Client: The target is peptidoglycan-recognition protein 1 from Holotrichia diomphalia: TRSGPDLCPTIISKRDWGGNAALRVGYTSKPLERVVIHHTVTPECANEARCSSRMVSMQNYHMDELGYDDISYNFVIGGDGRVYEGVGWHKKGSHSPGWDSQSIGIAFIGDFTNKLPSREMLDAAKDLIVCAIELGELTRGYKLLGARNVKATKSPGDKLYREIQNWEGFTRRP

The starting nanobody is: DVQLVESGGGLVQAGGSLRLSCAASGFTFSTYAMYWGRQAPGKGREWVSGISAFTGRTAYASSVKGRFTISRDNAKNTLYLQMNNLKPEDTALYYCARLDVSRRGRSSNFYWGQGTQVTVSS

Structure prediction before any mutation:
Amino acid sequence: TRSGPDLCPTIISKRDWGGNAALRVGYTSKPLERVVIHHTVTPECANEARCSSRMVSMQNYHMDELGYDDISYNFVIGGDGRVYEGVGWHKKGSHSPGWDSQSIGIAFIGDFTNKLPSREMLDAAKDLIVCAIELGELTRGYKLLGARNVKATKSPGDKLYREIQNWEGFTRRP
Amino acid sequence: DVQLVESGGGLVQAGGSLRLSCAASGFTFSTYAMYWGRQAPGKGREWVSGISAFTGRTAYASSVKGRFTISRDNAKNTLYLQMNNLKPEDTALYYCARLDVSRRGRSSNFYWGQGTQVTVSS
Repeated sequence: TRSGPDLCPTIISKRDWGGNAALRVGYTSKPLERVVIHHTVTPECANEARCSSRMVSMQNYHMDELGYDDISYNFVIGGDGRVYEGVGWHKKGSHSPGWDSQSIGIAFIGDFTNKLPSREMLDAAKDLIVCAIELGELTRGYKLLGARNVKATKSPGDKLYREIQNWEGFTRRP
Repeated sequence: DVQLVESGGGLVQAGGSLRLSCAASGFTFSTYAMYWGRQAPGKGREWVSGISAFTGRTAYASSVKGRFTISRDNAKNTLYLQMNNLKPEDTALYYCARLDVSRRGRSSNFYWGQGTQVTVSS
């Protein structure tokens, strides 16, 4: 891009957290117009080693039990405030049927029904979104949605859902 | 109406310090990454530094790393550049910048201020 110095958050690559290669890769055309926020409803993690273990377990579950070609999300925010690469940029996730090819799926590790993610987690997700715009991966006029706005789920949990309603681009209409 | 107004430039001897400010208005400052760039006489514009919107992550051109510090005060809608150990090579018109994209989201340009002149004498 022409966005100047690289201000994107450090993204822990699939290789670095120990992920398996995708079985099949679907690609998207940038820029995308939507971000969909999820929570994982899995145990939290407080450091890179534990968050990497959570990522491995999540990928195994998605691939082995749910039959997906890869972990379902584009990116995942760990309780350590780090961003973990899921399927990554330019690739179709498996997080929101009918919307995967038109959105970036970002999931917070944990259950955020009755509590918020930490400030570090929230800020990391927001900076990732700004980075996506600067890289040309996401339009500036993007729609920000919770998973519940695009499928039958309570994700990203009531507390996180109330929080994201204050975020730029929030809409209930995909 | 987006406005970026730089100030704090001036004439300073080599080894000296200056602090630049950029007052922002007409947009939600706290949600944008912000940048400093500069243009020396007869040269193209180059990036100097940037700061992220939320985590405060910073980046610097190698020529200024260790001497310049970017910061922001979201409550005052103000971006800063602390410049220490200034060198004659730092002489330039300094601009603050924000990404300027259409509502359809194509990133193609930055919104630049008018700039503030920094002149470093030997």

Consultant: Every structure and outcome here is a computed prediction, unconfirmed by experiment.

Client: Numbering sequentially along each chain, is the binder's CDR2 mutation F54T likely to harm binding?

Consultant: Yes, likely very harmful. F54 rests against the target's helical residues D123, K126, D127 and V130. With threonine the binder has no reliable placement, which suggests it depends on that broad aromatic surface.

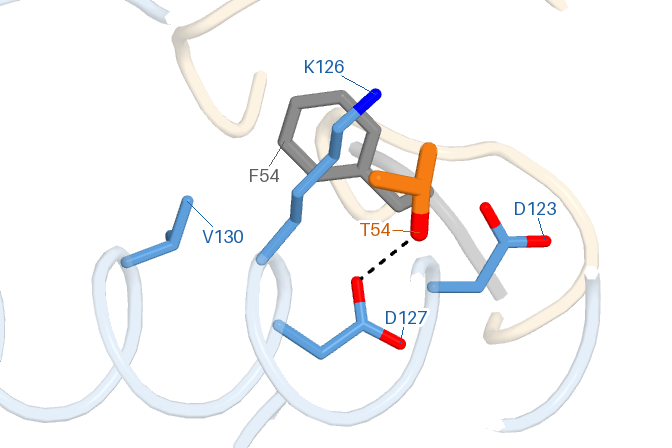
F54T beside target D123, K126, D127 and V130, with the old side chain gray, the new one orange and target residues blue. Here and below, any dashes link polar atoms that lie close in one sampled model; some don't hold up in repeat predictions, and the text doesn't count them.

Client: What affinity change is expected for A33W with Y35V, in CDR1?

Consultant: An increase, making this the baseline. A33 hardly reaches the target, whereas tryptophan covers its L7, C8, V130, C131 and E134 and hydrogen-bonds to D127. V35 keeps target P5 but gives up L7 and a hydrogen bond to E134. Filling a largely nonpolar patch may explain the gain, though the two mutations aren't separated.

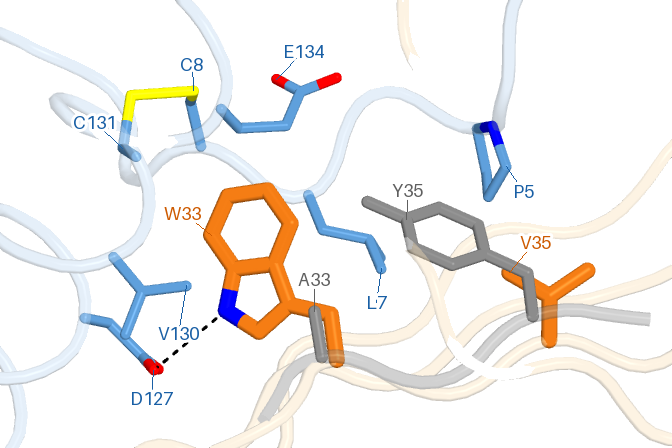
A33W and Y35V with target P5, L7, C8, D127, V130, C131 and E134.

Client: Assume W33M and, in CDR2, I51M are introduced. Is binding predicted to drop?

Consultant: No, it's predicted to stay level, so the baseline stands. The pose shifts and M33 lacks the bond to target D127, but it retains most of tryptophan's packing, which may suffice. Either residue at binder position 51 only grazes target L7.

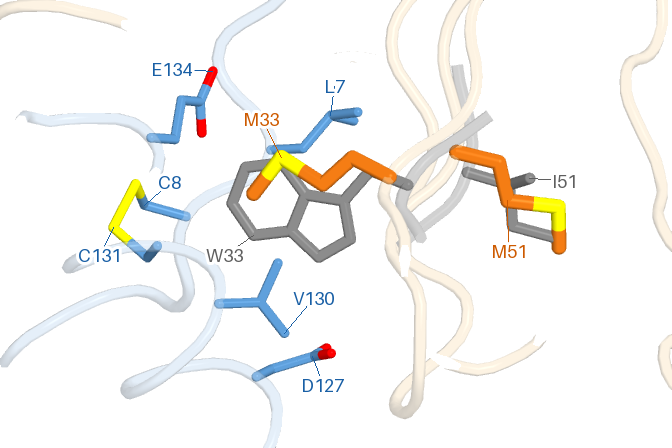
W33M and I51M with target L7, D127, V130 and E134.

Client: Does W33V with A53F, in CDR2, weaken or strengthen binding?

Consultant: It strengthens predicted binding and becomes the baseline. V33 keeps only target L7. In a shifted pose, F53 trades alanine's backbone bond to target D127 for packing against V130, I133 and E168, while binder T31 gains target R140 and E168. Moving the aromatic bulk plausibly suits the helix's nonpolar face.

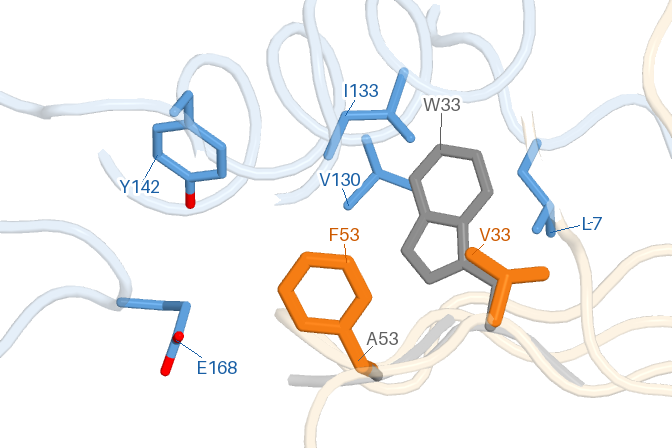
W33V and A53F with target L7, V130, I133 and E168, the old binder overlaid on the new pose.

Client: Is the CDR3 variant R104M predicted to be the better binder?

Consultant: No, predicted comparable, so R104 stays. Both side chains merely brush target K30 and P31, probably too lightly for the lost charge to matter.

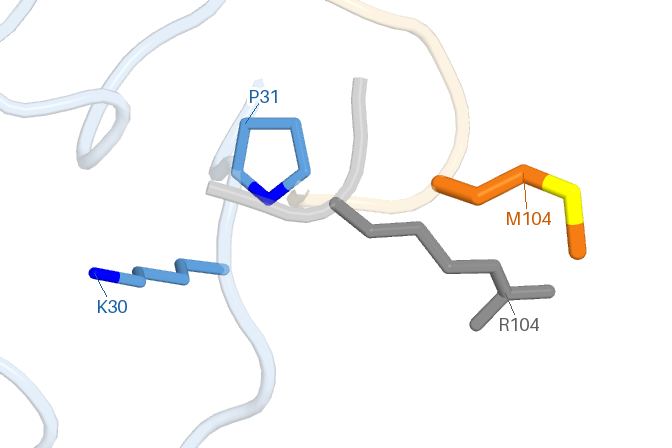
R104M with target K30 and P31.

Client: Is V101A, also in CDR3, likely to be harmful?

Consultant: No, likely neutral, and it isn't kept. Valine skims target I133, while alanine settles against target R140. Binder Y32 loses its hydrogen bond to that arginine, so the changes may cancel.

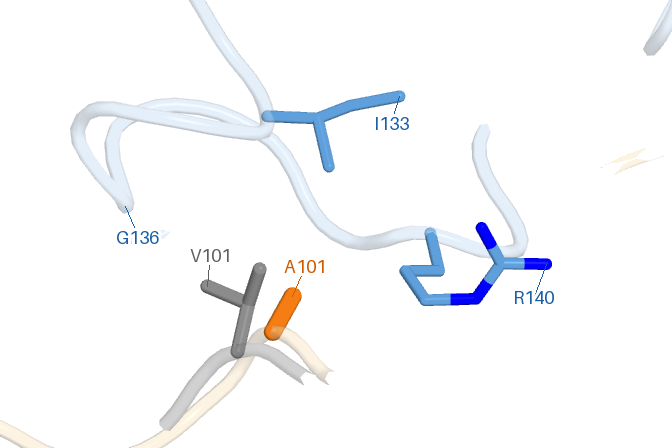
V101A with target I133, G136 and R140.

Client: What affinity change is expected from restoring tyrosine with V35Y?

Consultant: None to speak of, so valine remains. Both touch target P5, and tyrosine adds G4 and a hydrogen bond to E134. Binder V33 loses target L7, however, perhaps offsetting those additions.

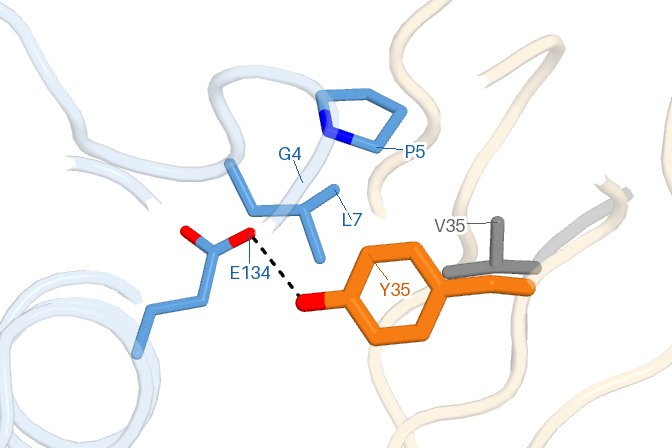
V35Y with target G4, P5, L7 and E134.

Client: Suppose F53A is introduced. Is binding predicted to drop?

Consultant: Yes, predicted to drop sharply, so F53 stays. Alanine cannot replace the ring's packing against target V130, I133 and E168. The pose moves, and binder T31 and Y32 lose their bonds to target R140. This isolates F53's importance alongside V33, and suggests it also helps position CDR1.

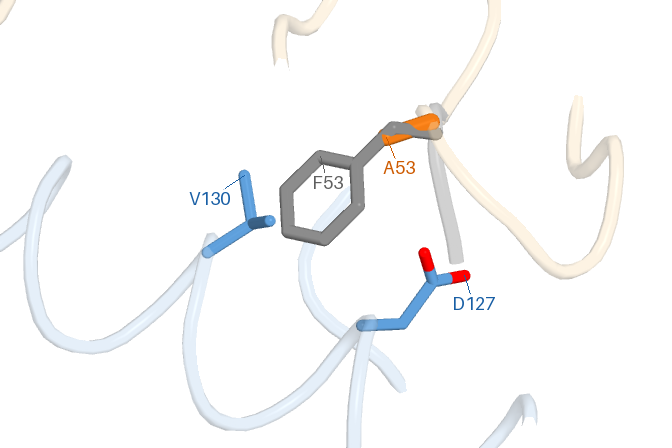
F53A with target D127 and V130, the old binder overlaid on the new pose.

Client: Does R104Y weaken or strengthen binding?

Consultant: Neither; predicted binding is steady and the baseline holds. Arginine's faint contact with target K30 and P31 gives way to a ring with no consistent partner, as might be expected at the interface's edge.

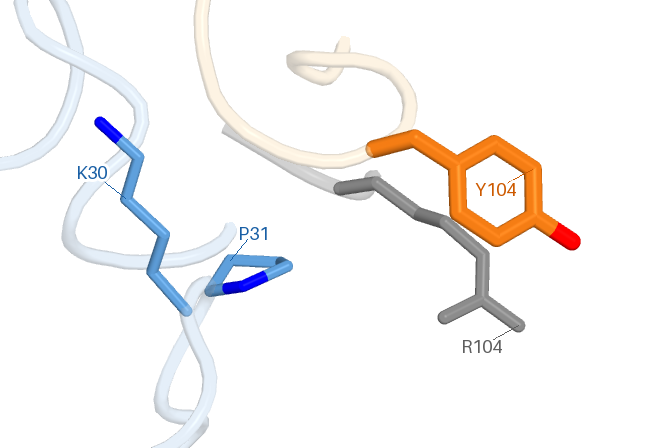
R104Y with target K30 and P31.

Client: Is the CDR1 variant Y32Q predicted to bind better?

Consultant: No, predicted comparable, and Y32 remains. Glutamine loses tyrosine's packing against target R140 but still hydrogen-bonds to it, so the ring seems dispensable.

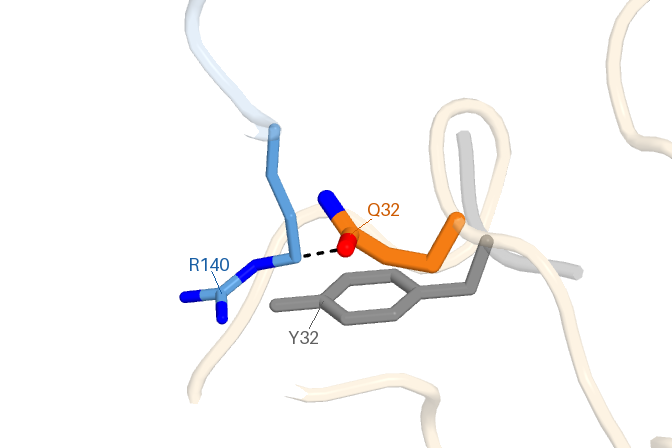
Y32Q with target R140.

Client: Is R103E, in CDR3, likely to harm binding?

Consultant: No, likely slightly beneficial, and it joins the baseline. Arginine lies at the fringe of target K30 and P31, and glutamate just reaches K30. A negative charge may sit more comfortably near that lysine, but no salt bridge appears to confirm it.

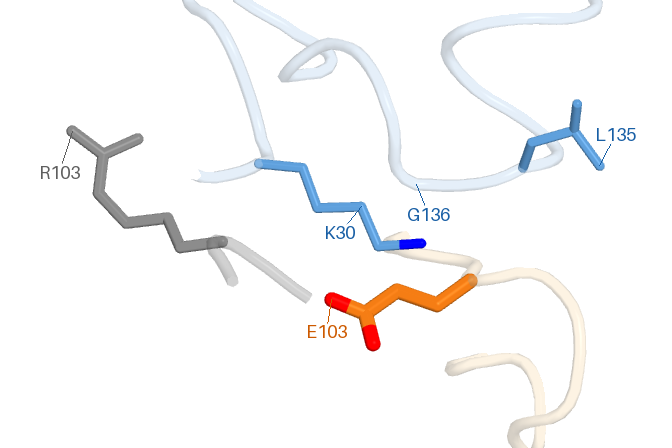
R103E with target K30, L135 and G136, the old binder overlaid on the new pose.

Client: What affinity change is expected for V35Y on this baseline?

Consultant: Essentially none, so it isn't adopted. Tyrosine keeps target P5, bonds to E134 and reaches L7, while binder V33 loses that leucine. The packing seems mostly redistributed.

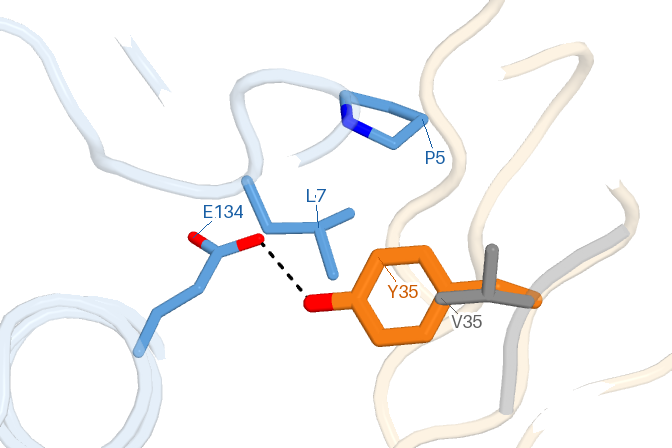
V35Y with target P5, L7 and E134.

Client: Assume T31N in CDR1 and R104D in CDR3 come together. Is binding predicted to drop?

Consultant: Yes, predicted to drop, and neither is kept. N31 preserves the backbone bond to target R140 but loses threonine's side-chain bond there and its packing against E168. Binder position 104 remains marginal to target K30. The losses at 31 are a plausible cause, but either mutation could contribute.

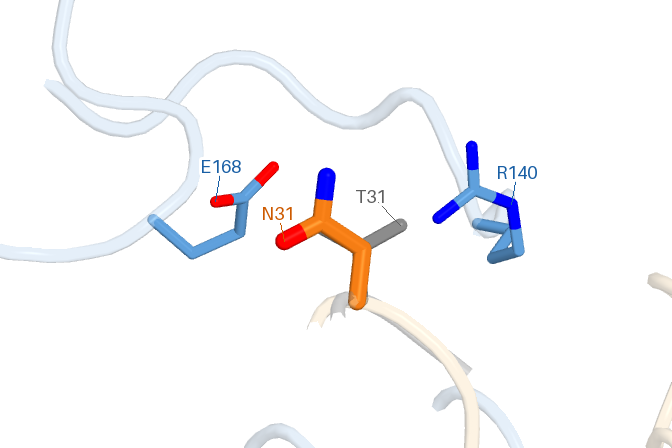
T31N with target R140 and E168.

Client: Does T31N paired with L99F, in CDR3, weaken or strengthen binding?

Consultant: Neither; modelled binding holds steady, as does the baseline. N31 again lacks the side-chain bond to target R140, though it keeps E168. F99 lies against target E134, as leucine does.

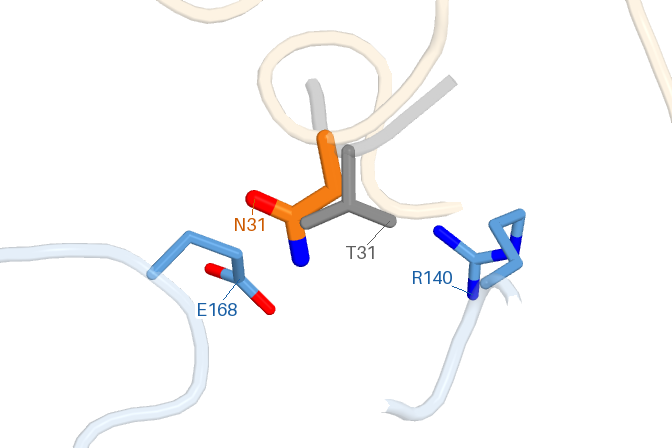
T31N beside target R140 and E168.

Client: Is L99F alone predicted to give the better binder?

Consultant: Yes, predicted slightly better, and it's carried forward. The larger ring keeps target E134 and extends to I133, probably burying more nonpolar surface. Set beside the previous variant, this hints that T31N has a small cost.

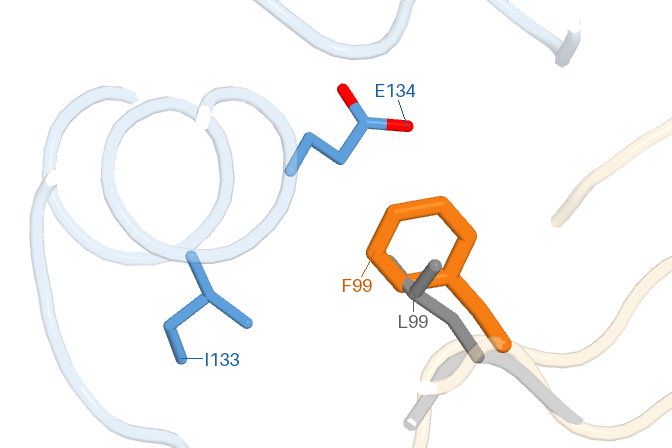
L99F with target I133 and E134.

Client: With F99 in place, is T31N plus R104D likely to be harmful?

Consultant: No, likely neutral here, and the baseline stays. N31 loses the side-chain bond to target R140 but forms one to E168, and binder G105 gains a backbone bond to target K30, which D104 only skims. These may compensate, so the pair's effect appears to depend on its surroundings.

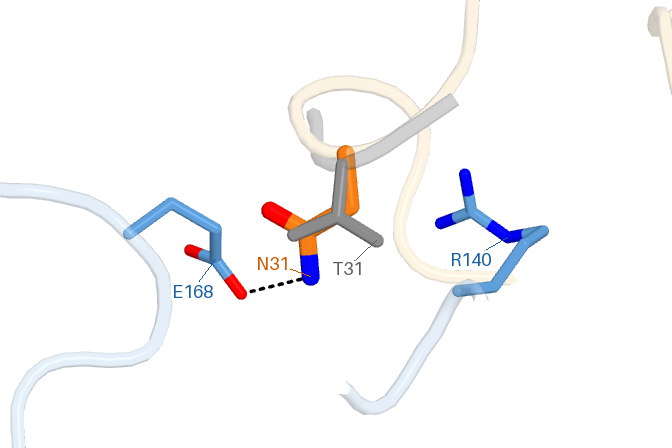
T31N shown with target R140 and E168.

Client: What affinity change is expected for T55S, in CDR2?

Consultant: A large decrease, so T55 stays. Serine retains target D123 and the hydrogen bond to D127, yet loses packing against K126 and D127. Binder T31 and Y32 also lose side-chain bonds to target R140. Threonine's extra methyl group may seat the loop against the helix in a way a hydroxyl alone cannot.

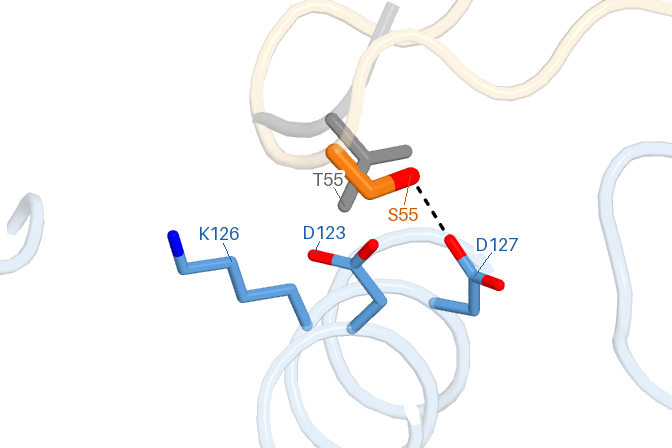
T55S with target D123, K126 and D127.

Client: Suppose V35Y and V101A are combined. Is binding predicted to drop?

Consultant: No, it's predicted to stay level, and neither is adopted. Tyrosine adds target G4 and the E134 bond, while A101 scarcely reaches target I133 and R140, where valine has no stable contact. Binder V33 loses target L7 and binder T31 its backbone bond to R140, apparently another even trade.

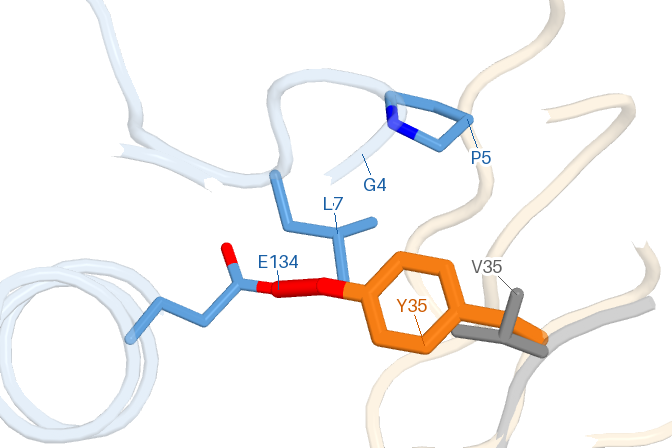
V35Y with target G4, P5, L7 and E134.

Client: Does F53A weaken or strengthen binding on the current baseline?

Consultant: It weakens predicted binding, so phenylalanine is retained. Packing against target V130, I133 and E168 dwindles to a light touch on V130, and CDR1 again loses bonds to target R140. The binder's E103 and F99 evidently don't replace the ring.

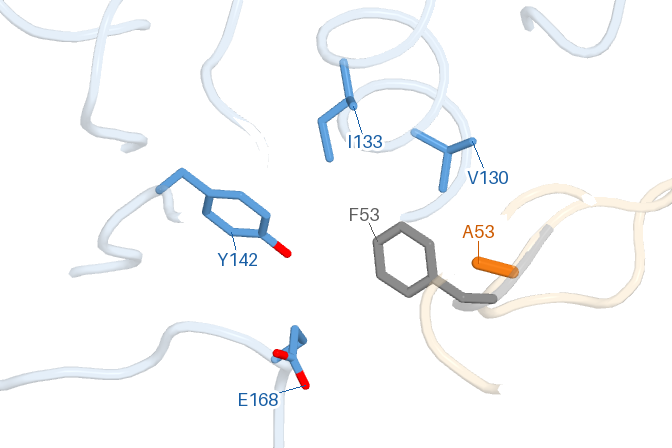
F53A with target V130, I133, Y142 and E168.

Client: Which design comes out best overall?

Consultant: The one carrying A33V, Y35V, A53F, L99F and R103E. It has a confidently modelled interface and is predicted to bind far better than the start: DVQLVESGGGLVQAGGSLRLSCAASGFTFSTYVMVWGRQAPGKGREWVSGISFFTGRTAYASSVKGRFTISRDNAKNTLYLQMNNLKPEDTALYYCARFDVSERGRSSNFYWGQGTQVTVSS

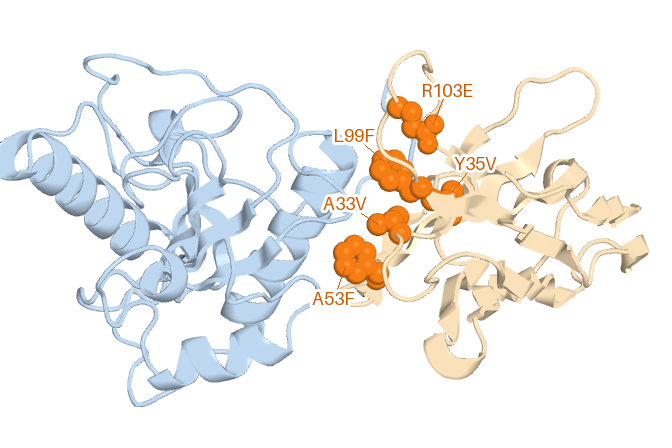
The final complex, with the target pale blue, the binder pale orange and side chains that differ from the start as orange spheres.

Client: What does this target want from a binder?

Consultant: The predictions favor a CDR2 fitted closely to the target helix running from D123 to E134. That means aromatic rings at binder positions 53 and 54, covering target I129, V130, I133 and nearby W167 and E168, and threonine at 55 to both pack and hydrogen-bond at target D127. Binder R57 adds a salt bridge there, though no variant tests it.

In CDR1, they favor hydrogen-bonding side chains at 31 and 32 facing target R140, with threonine the safer choice at 31. Valine serves at 33 when F53 is present, and valine or tyrosine at 35. In CDR3, phenylalanine at 99 and glutamate at 103 bring slight predicted gains, while the single mutations at 101 and 104 change little.

Above all, the predictions argue against shrinking binder F53, F54 or T55, even, in threonine's case, by one methyl group.